Engineer: The target is an ester cyclase from Chloroflexota, possibly just one domain of it: MPDNNEHRKRLAQLAAELTAAWNAHDPQAAAALCAQDYEGENVGEAAPHRGPAGMAASVAAYLRAFPDLHFTVDDVVIEGERVVQVWRAHATHCGPLLNIPASGRSVQVRGASLLTFRDGKLWRALYIWDVAGVLRAIGLLPEL

The starting binder is a nanobody, numbered sequentially along its chain: EVQLVESGGGLVQAGGSLRLSCVASGITLDGNVVAWYRQPPGNERDWVATIPDTITFSADSVKGRFTVSRDNAKNTLYLQMNSLEPEDTATYYCWDEKENIWGQGTLVTVSS

Modelled complex:
Amino acid sequence: MPDNNEHRKRLAQLAAELTAAWNAHDPQAAAALCAQDYEGENVGEAAPHRGPAGMAASVAAYLRAFPDLHFTVDDVVIEGERVVQVWRAHATHCGPLLNIPASGRSVQVRGASLLTFRDGKLWRALYIWDVAGVLRAIGLLPEL
Amino acid sequence: EVQLVESGGGLVQAGGSLRLSCVASGITLDGNVVAWYRQPPGNERDWVATIPDTITFSADSVKGRFTVSRDNAKNTLYLQMNSLEPEDTATYYCWDEKENIWGQGTLVTVSS
């Protein structure tokens, strides 16, 4: 029977595998971590992405916009089946971001991911990040 | 009414090929994340392949054997299945992420 410390190590490993899939630019690896009924909410988007297919599509869309996207995880908090990763992302805006044409500008953004695991798979995610900061960096909002 | 209708399933010998179609009505597939899933007998529904734009992604179990594509003018999603194996036996479902809707499924049976 796994103890609480072993369970926390397992969740930390699963969350790190998700970050690794993003940093490897591997939408299929990210999809493989997801439950079939996975839902991910991204505060920069109007609707959640769903299942392994939705995860692969979401990762691919951000990599199309930011082909050099790289995440650094600064802190991790684990409670029950939930993991919060606090991260920074670095990228160059070299492709379309939704309906926004490439600007060629560098971006650096902070965010957090609330990840809920179920039966060893990513079941729910909430991605909260500085959308306004990205829009400012690419020239669509004024400097503050 | 939004509807997805799969067709093209049937009985096929191992090593054979089959092409599935999914016709959408009441919704435009262009610009949507669309996918194929399958449910083997007595098992949970598993992701097979998706085409969010022009690039495709597929599960490792079907990589190199199955190809997802779509024809936006016909509002139709396709799954070309080659080198079929008995473990590919399943009901295959078409899915649209935006509306979170499923077709009724089409049964594929692969015999030894």

How does it sit?

Analyst: Every structure and outcome here is computed from models of the complex, not measured. The nanobody covers an alanine-rich helical surface and nearby loops. Its framework residues Tyr37 and Trp47 rest on the target's Pro52 and Ala53. CDR1 touches target Ala57, CDR2 spans the target from Pro27 and Gln28 to Arg64, and CDR3 meets the target loop carrying His49 and Arg50.

Engineer: The binder's Pro52, in CDR2, lies against target Ala57. What does P52L do?

Analyst: It is predicted to be very harmful, and the model finds no dependable placement for the nanobody. Leucine may fit poorly here or alter the loop's shape, but no contacts are available to show which.

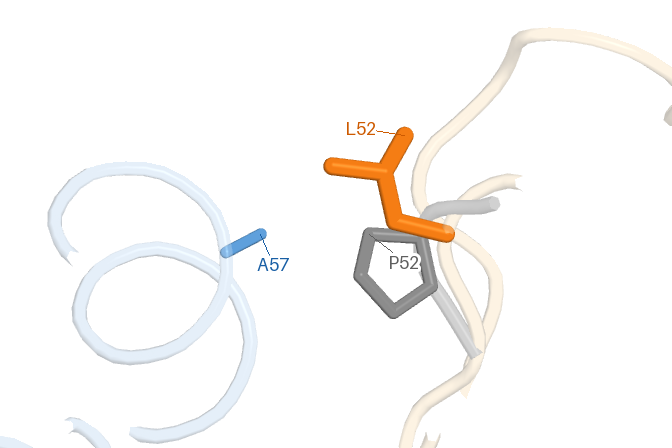
P52L beside target Ala57, with the old side chain gray, the new one orange and target residues blue. In every panel, a dashed line is a polar contact in that particular model; only those that persist from model to model count as bonds in the text.

Engineer: In CDR3, Glu97 touches the target's His49 and hydrogen bonds with its Arg50, backbone included. What about E97R?

Analyst: The variant comes out far behind in the prediction, with its position uncertain. Arginine probably loses glutamate's ability to accept a backbone hydrogen bond, and it brings positive charge near target Arg50.

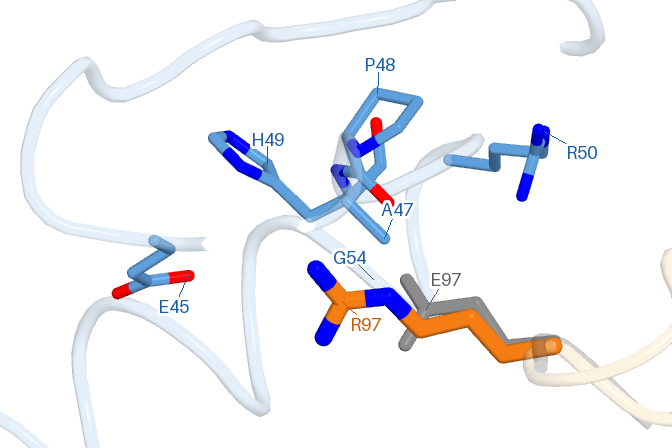
E97R laid onto the earlier pose, near target His49 and Arg50.

Engineer: CDR2's Asp53 forms a salt bridge with target Arg64, and CDR3's Asn100 leans on target Arg50. How does D53S+N100Y fare?

Analyst: It is much less likely to bind, by the model, and has no reliable pose. Losing the charge pair could matter, as could the bulky tyrosine; their effects can't be separated.

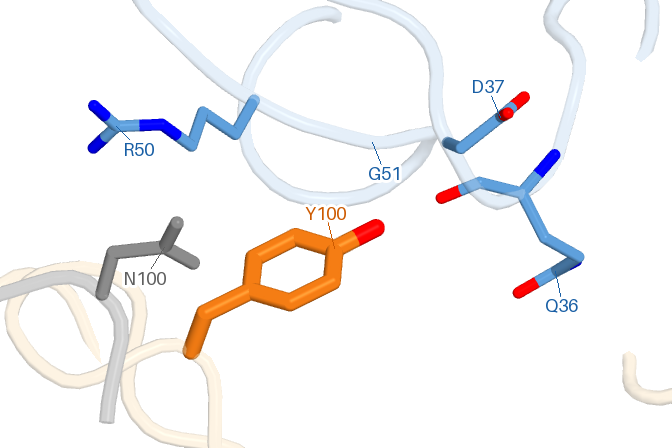
N100Y with target Gln36, Asp37, Arg50 and Gly51.

Engineer: Phe57 in CDR2 covers the target's Pro27, Gln28, Ala56 and Ala60. What happens with F57H?

Analyst: The predicted effect is strongly negative, and no convincing complex forms. Histidine keeps a ring but adds polar nitrogens, which this largely nonpolar patch may not accommodate.

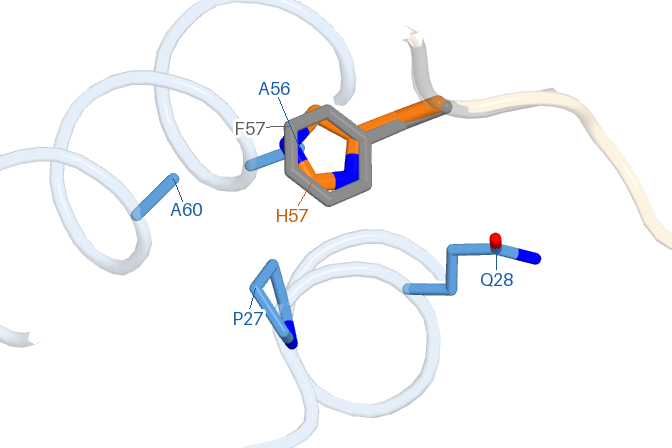
F57H laid onto the earlier pose, by target Pro27, Gln28, Ala56 and Ala60.

Engineer: D30S+F57V changes that same phenylalanine, along with CDR1's Asp30, which has no lasting target contact. What is the result?

Analyst: The pair is predicted to be helpful and becomes the working design. Ser30 stays off the target, and Val57 touches only target Pro27. The binder's Trp47 gains contact with target Gln28 and Ala56, while the backbone hydrogen bond to target Gln36 passes from Trp47 to the binder's Arg45. A smaller nonpolar residue may let the framework settle closer, though D30S could also contribute.

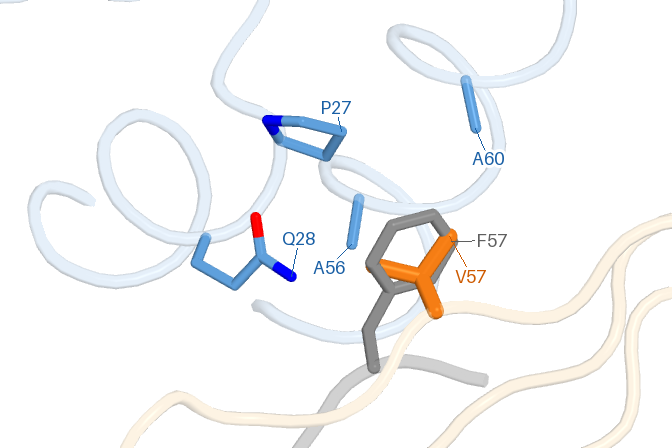
F57V with target Pro27, Gln28, Ala56 and Ala60.

Engineer: In this design, CDR2's Thr54 hydrogen bonds to target Arg64. What does T54Y bring?

Analyst: It comes out behind in the prediction. Tyrosine lies against target Ala60, Ala61 and Arg64 and hydrogen bonds to both alanines' backbones, and the binder's Val57 reaches target Ala56. But the binder's Thr50 loses target Ala57, Ile55 loses Arg64, and Ser58 loses its backbone bond to Gln28. The ring seems to make its contacts at its neighbors' expense.

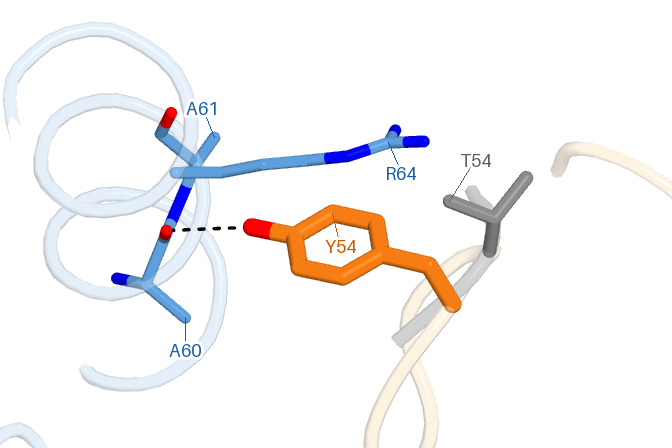
T54Y with target Ala60, Ala61 and Arg64.

Engineer: The binder's Val57 rests on target Pro27. How about V57T?

Analyst: It is predicted to be very harmful, leaving the binding position unresolved. Threonine is nearly valine's shape, with a hydroxyl replacing a methyl. Together with the histidine result, that suggests this spot dislikes polar groups.

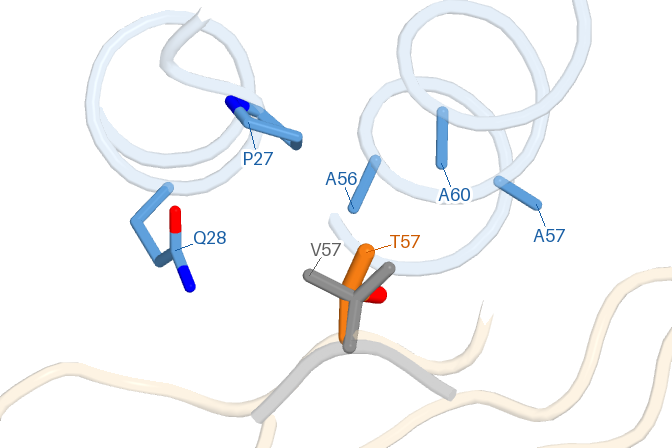
V57T laid onto the earlier pose, near target Pro27, Gln28 and Ala56.

Engineer: CDR2's Thr50 sits on target Ala53 and Ala57, and the binder's Asn100 on target Arg50. What of T50Y+N100K?

Analyst: The variant is far less likely to bind, by the model, which cannot place it with confidence. Tyrosine may crowd the helix and lysine may repel target Arg50. Either could be responsible.

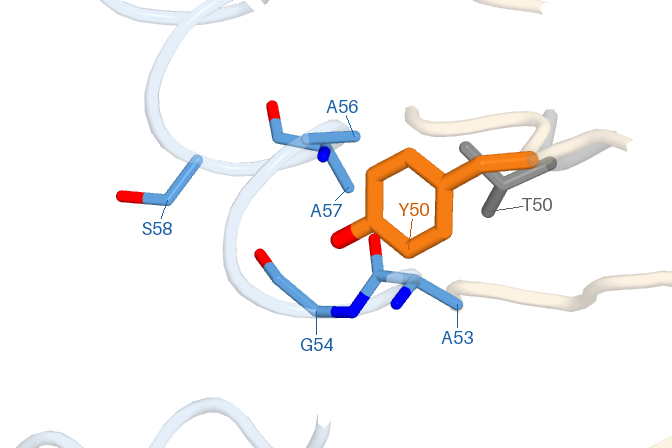
T50Y laid onto the earlier pose, by target Ala53, Gly54 and Ala57.

Engineer: S58R+E97I replaces CDR2's Ser58, whose backbone bonds to target Gln28, and Glu97, which engages target His49 and Arg50. Where does it land?

Analyst: Far behind in the prediction, without a trustworthy pose. Isoleucine's side chain cannot hydrogen bond, which is a plausible cause, but the long arginine could also interfere.

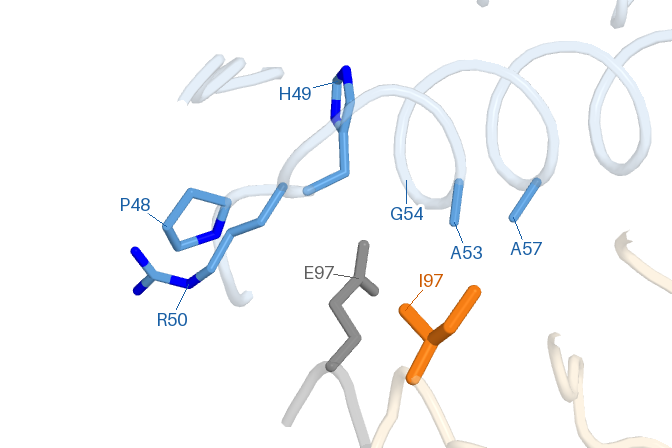
E97I with target Pro48, His49 and Arg50.

Engineer: What does N100E do alone, where the binder's asparagine touches target Arg50?

Analyst: The predicted effect is negative, so Asn100 stays. Glutamate keeps the contact and adds a salt bridge to target Arg50. Elsewhere, the binder's Val57 gains target Ala56 and its Thr50 loses target Ala57. The contacts don't clearly explain the drop, though an exposed salt bridge often gains little over hydration.

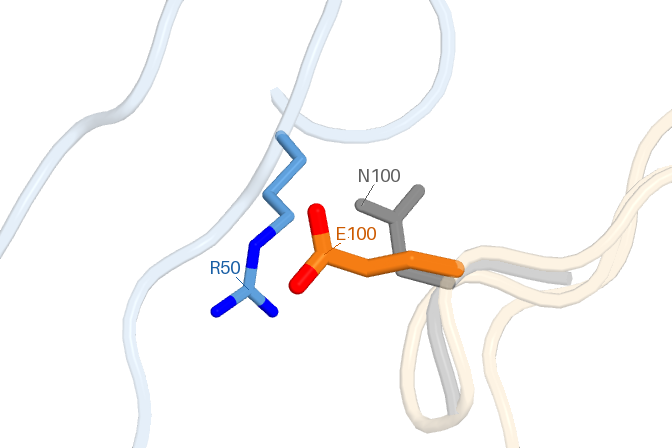
N100E beside target Arg50.

Engineer: And T54L, replacing the binder's threonine that hydrogen bonds to target Arg64?

Analyst: It is predicted to be harmful. Leucine touches target Arg64 but cannot hydrogen bond to it. As with tyrosine, packing seems a poor substitute for a polar link to that arginine.

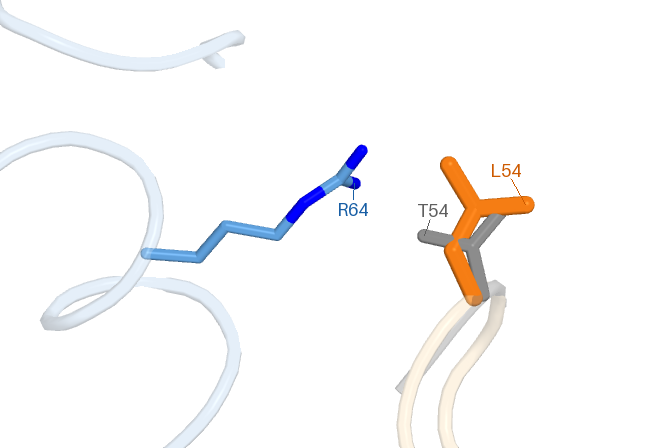
T54L beside target Arg64.

Engineer: Glu97 still meets target His49 and Arg50 in the working design. How does E97R fare on this background?

Analyst: Again it comes out far behind in the prediction, with no secure placement. The repeat supports the idea that this target loop prefers a hydrogen bond acceptor to another positive charge.

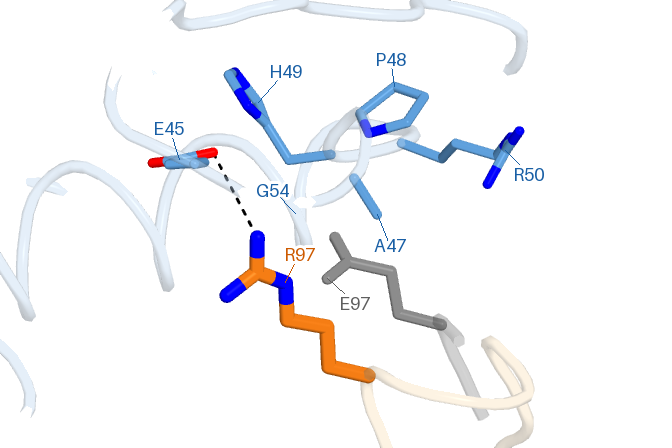
E97R near target Glu45, His49 and Arg50.

Engineer: V34T+T54D changes CDR1's Val34, which makes no steady target contact, and Thr54, with its hydrogen bond to target Arg64. What follows?

Analyst: The variant is more likely to bind, by the model, and becomes the working design. Asp54 forms a salt bridge with target Arg64, while Thr34 stays off the target. A short acidic side chain plausibly strengthens the link that tyrosine and leucine give up, although V34T's share is unknown.

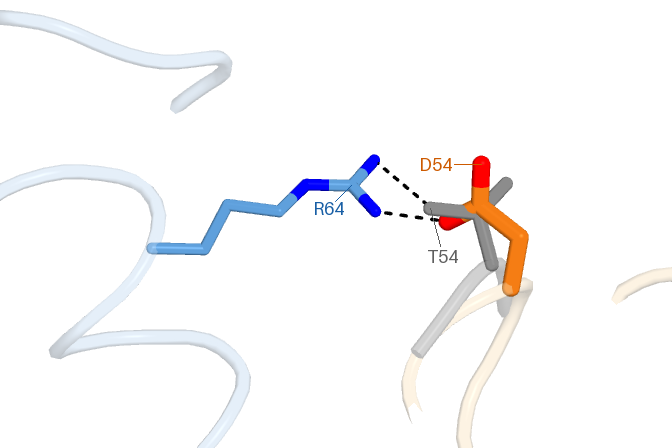
T54D beside target Arg64.

Engineer: The binder's Pro52 still lies against target Ala57. What about P52R?

Analyst: The predicted effect is positive, and the edit joins the working design. Arg52 only grazes target Ala61 and Leu98. The binder's Ile55 gains target Ala61, and its Glu97 trades a hydrogen bond to target His49 for a backbone one to Arg50. The benefit may be indirect. Leucine was tried on a different background, and the contacts don't explain why the two differ.

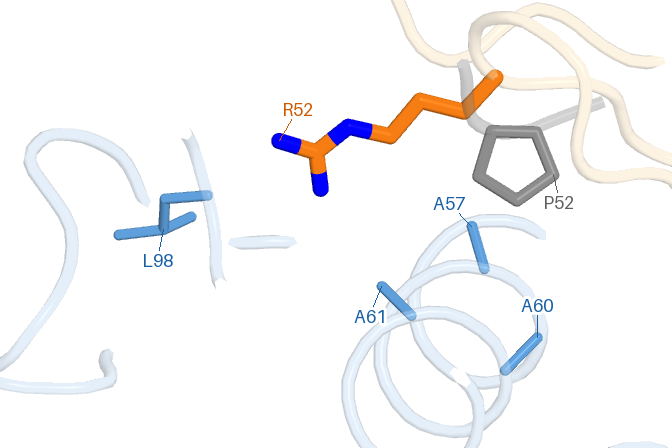
P52R with target Ala57, Ala60, Ala61 and Leu98.

Engineer: CDR1's Val33 touches target Ala57, and the binder's Asn100 touches target Arg50. What does V33Y+N100Y do?

Analyst: It is predicted to be very harmful. Both tyrosines keep the old partners, and the binder's Thr50 gains a hydrogen bond to the backbone of target Ala53, but its Val57 loses target Pro27. The added bulk may shift the nanobody. N100Y appears in two pairs that fare badly, but never alone, so its role is uncertain.

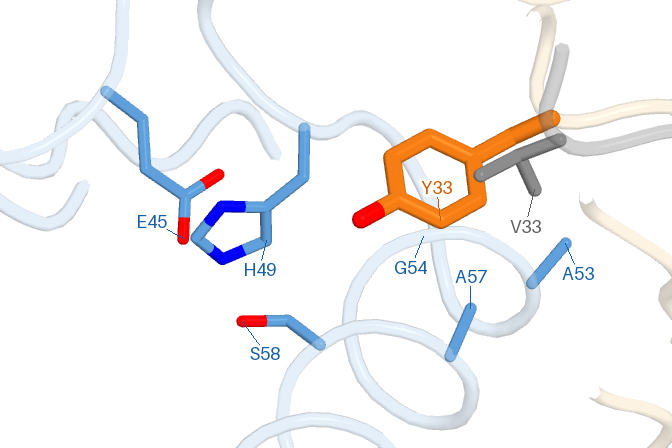
V33Y with target His49, Ala53, Gly54 and Ala57.

Engineer: Which design is best overall?

Analyst: The one carrying D30S+V34T+P52R+T54D+F57V, which comes out far ahead of the start in the prediction and has a confidently modeled interface: EVQLVESGGGLVQAGGSLRLSCVASGITLSGNVTAWYRQPPGNERDWVATIRDDITVSADSVKGRFTVSRDNAKNTLYLQMNSLEPEDTATYYCWDEKENIWGQGTLVTVSS

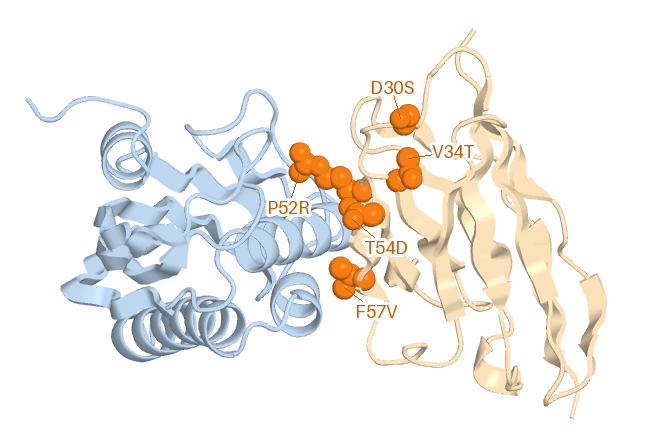
The final complex, with the target pale blue, the binder pale orange and the changed side chains as orange spheres.

Engineer: So what does this target want from a binder?

Analyst: The predictions favor a close fit over its small helical side chains, with polar anchors on either side. The binder's Tyr37, Trp47 and Trp95 cover the area around target Ala53, though no variant tests them. Compact Val33 and Thr50 meet target Ala57, and Ile55 lies along target Ala60, Ala61 and Arg64. Binder position 57 favors a nonpolar side chain, valine in the best design, against target Pro27, Gln28 and Ala56.

For the anchors, the predictions favor a short acid at binder position 54 facing target Arg64, and Glu97 at the target's His49 and Arg50, with Asn100 alongside. Arginine is favored over proline at binder position 52, for unclear reasons.

They disfavor polar groups at binder position 57, bulky replacements at 54 and a positive charge at 97. Tyrosines at 33, 50 and 100 are suspect, though seen only in pairs. Added contacts are no guarantee either: both Tyr54 and Glu100 make new bonds and are still predicted to be harmful.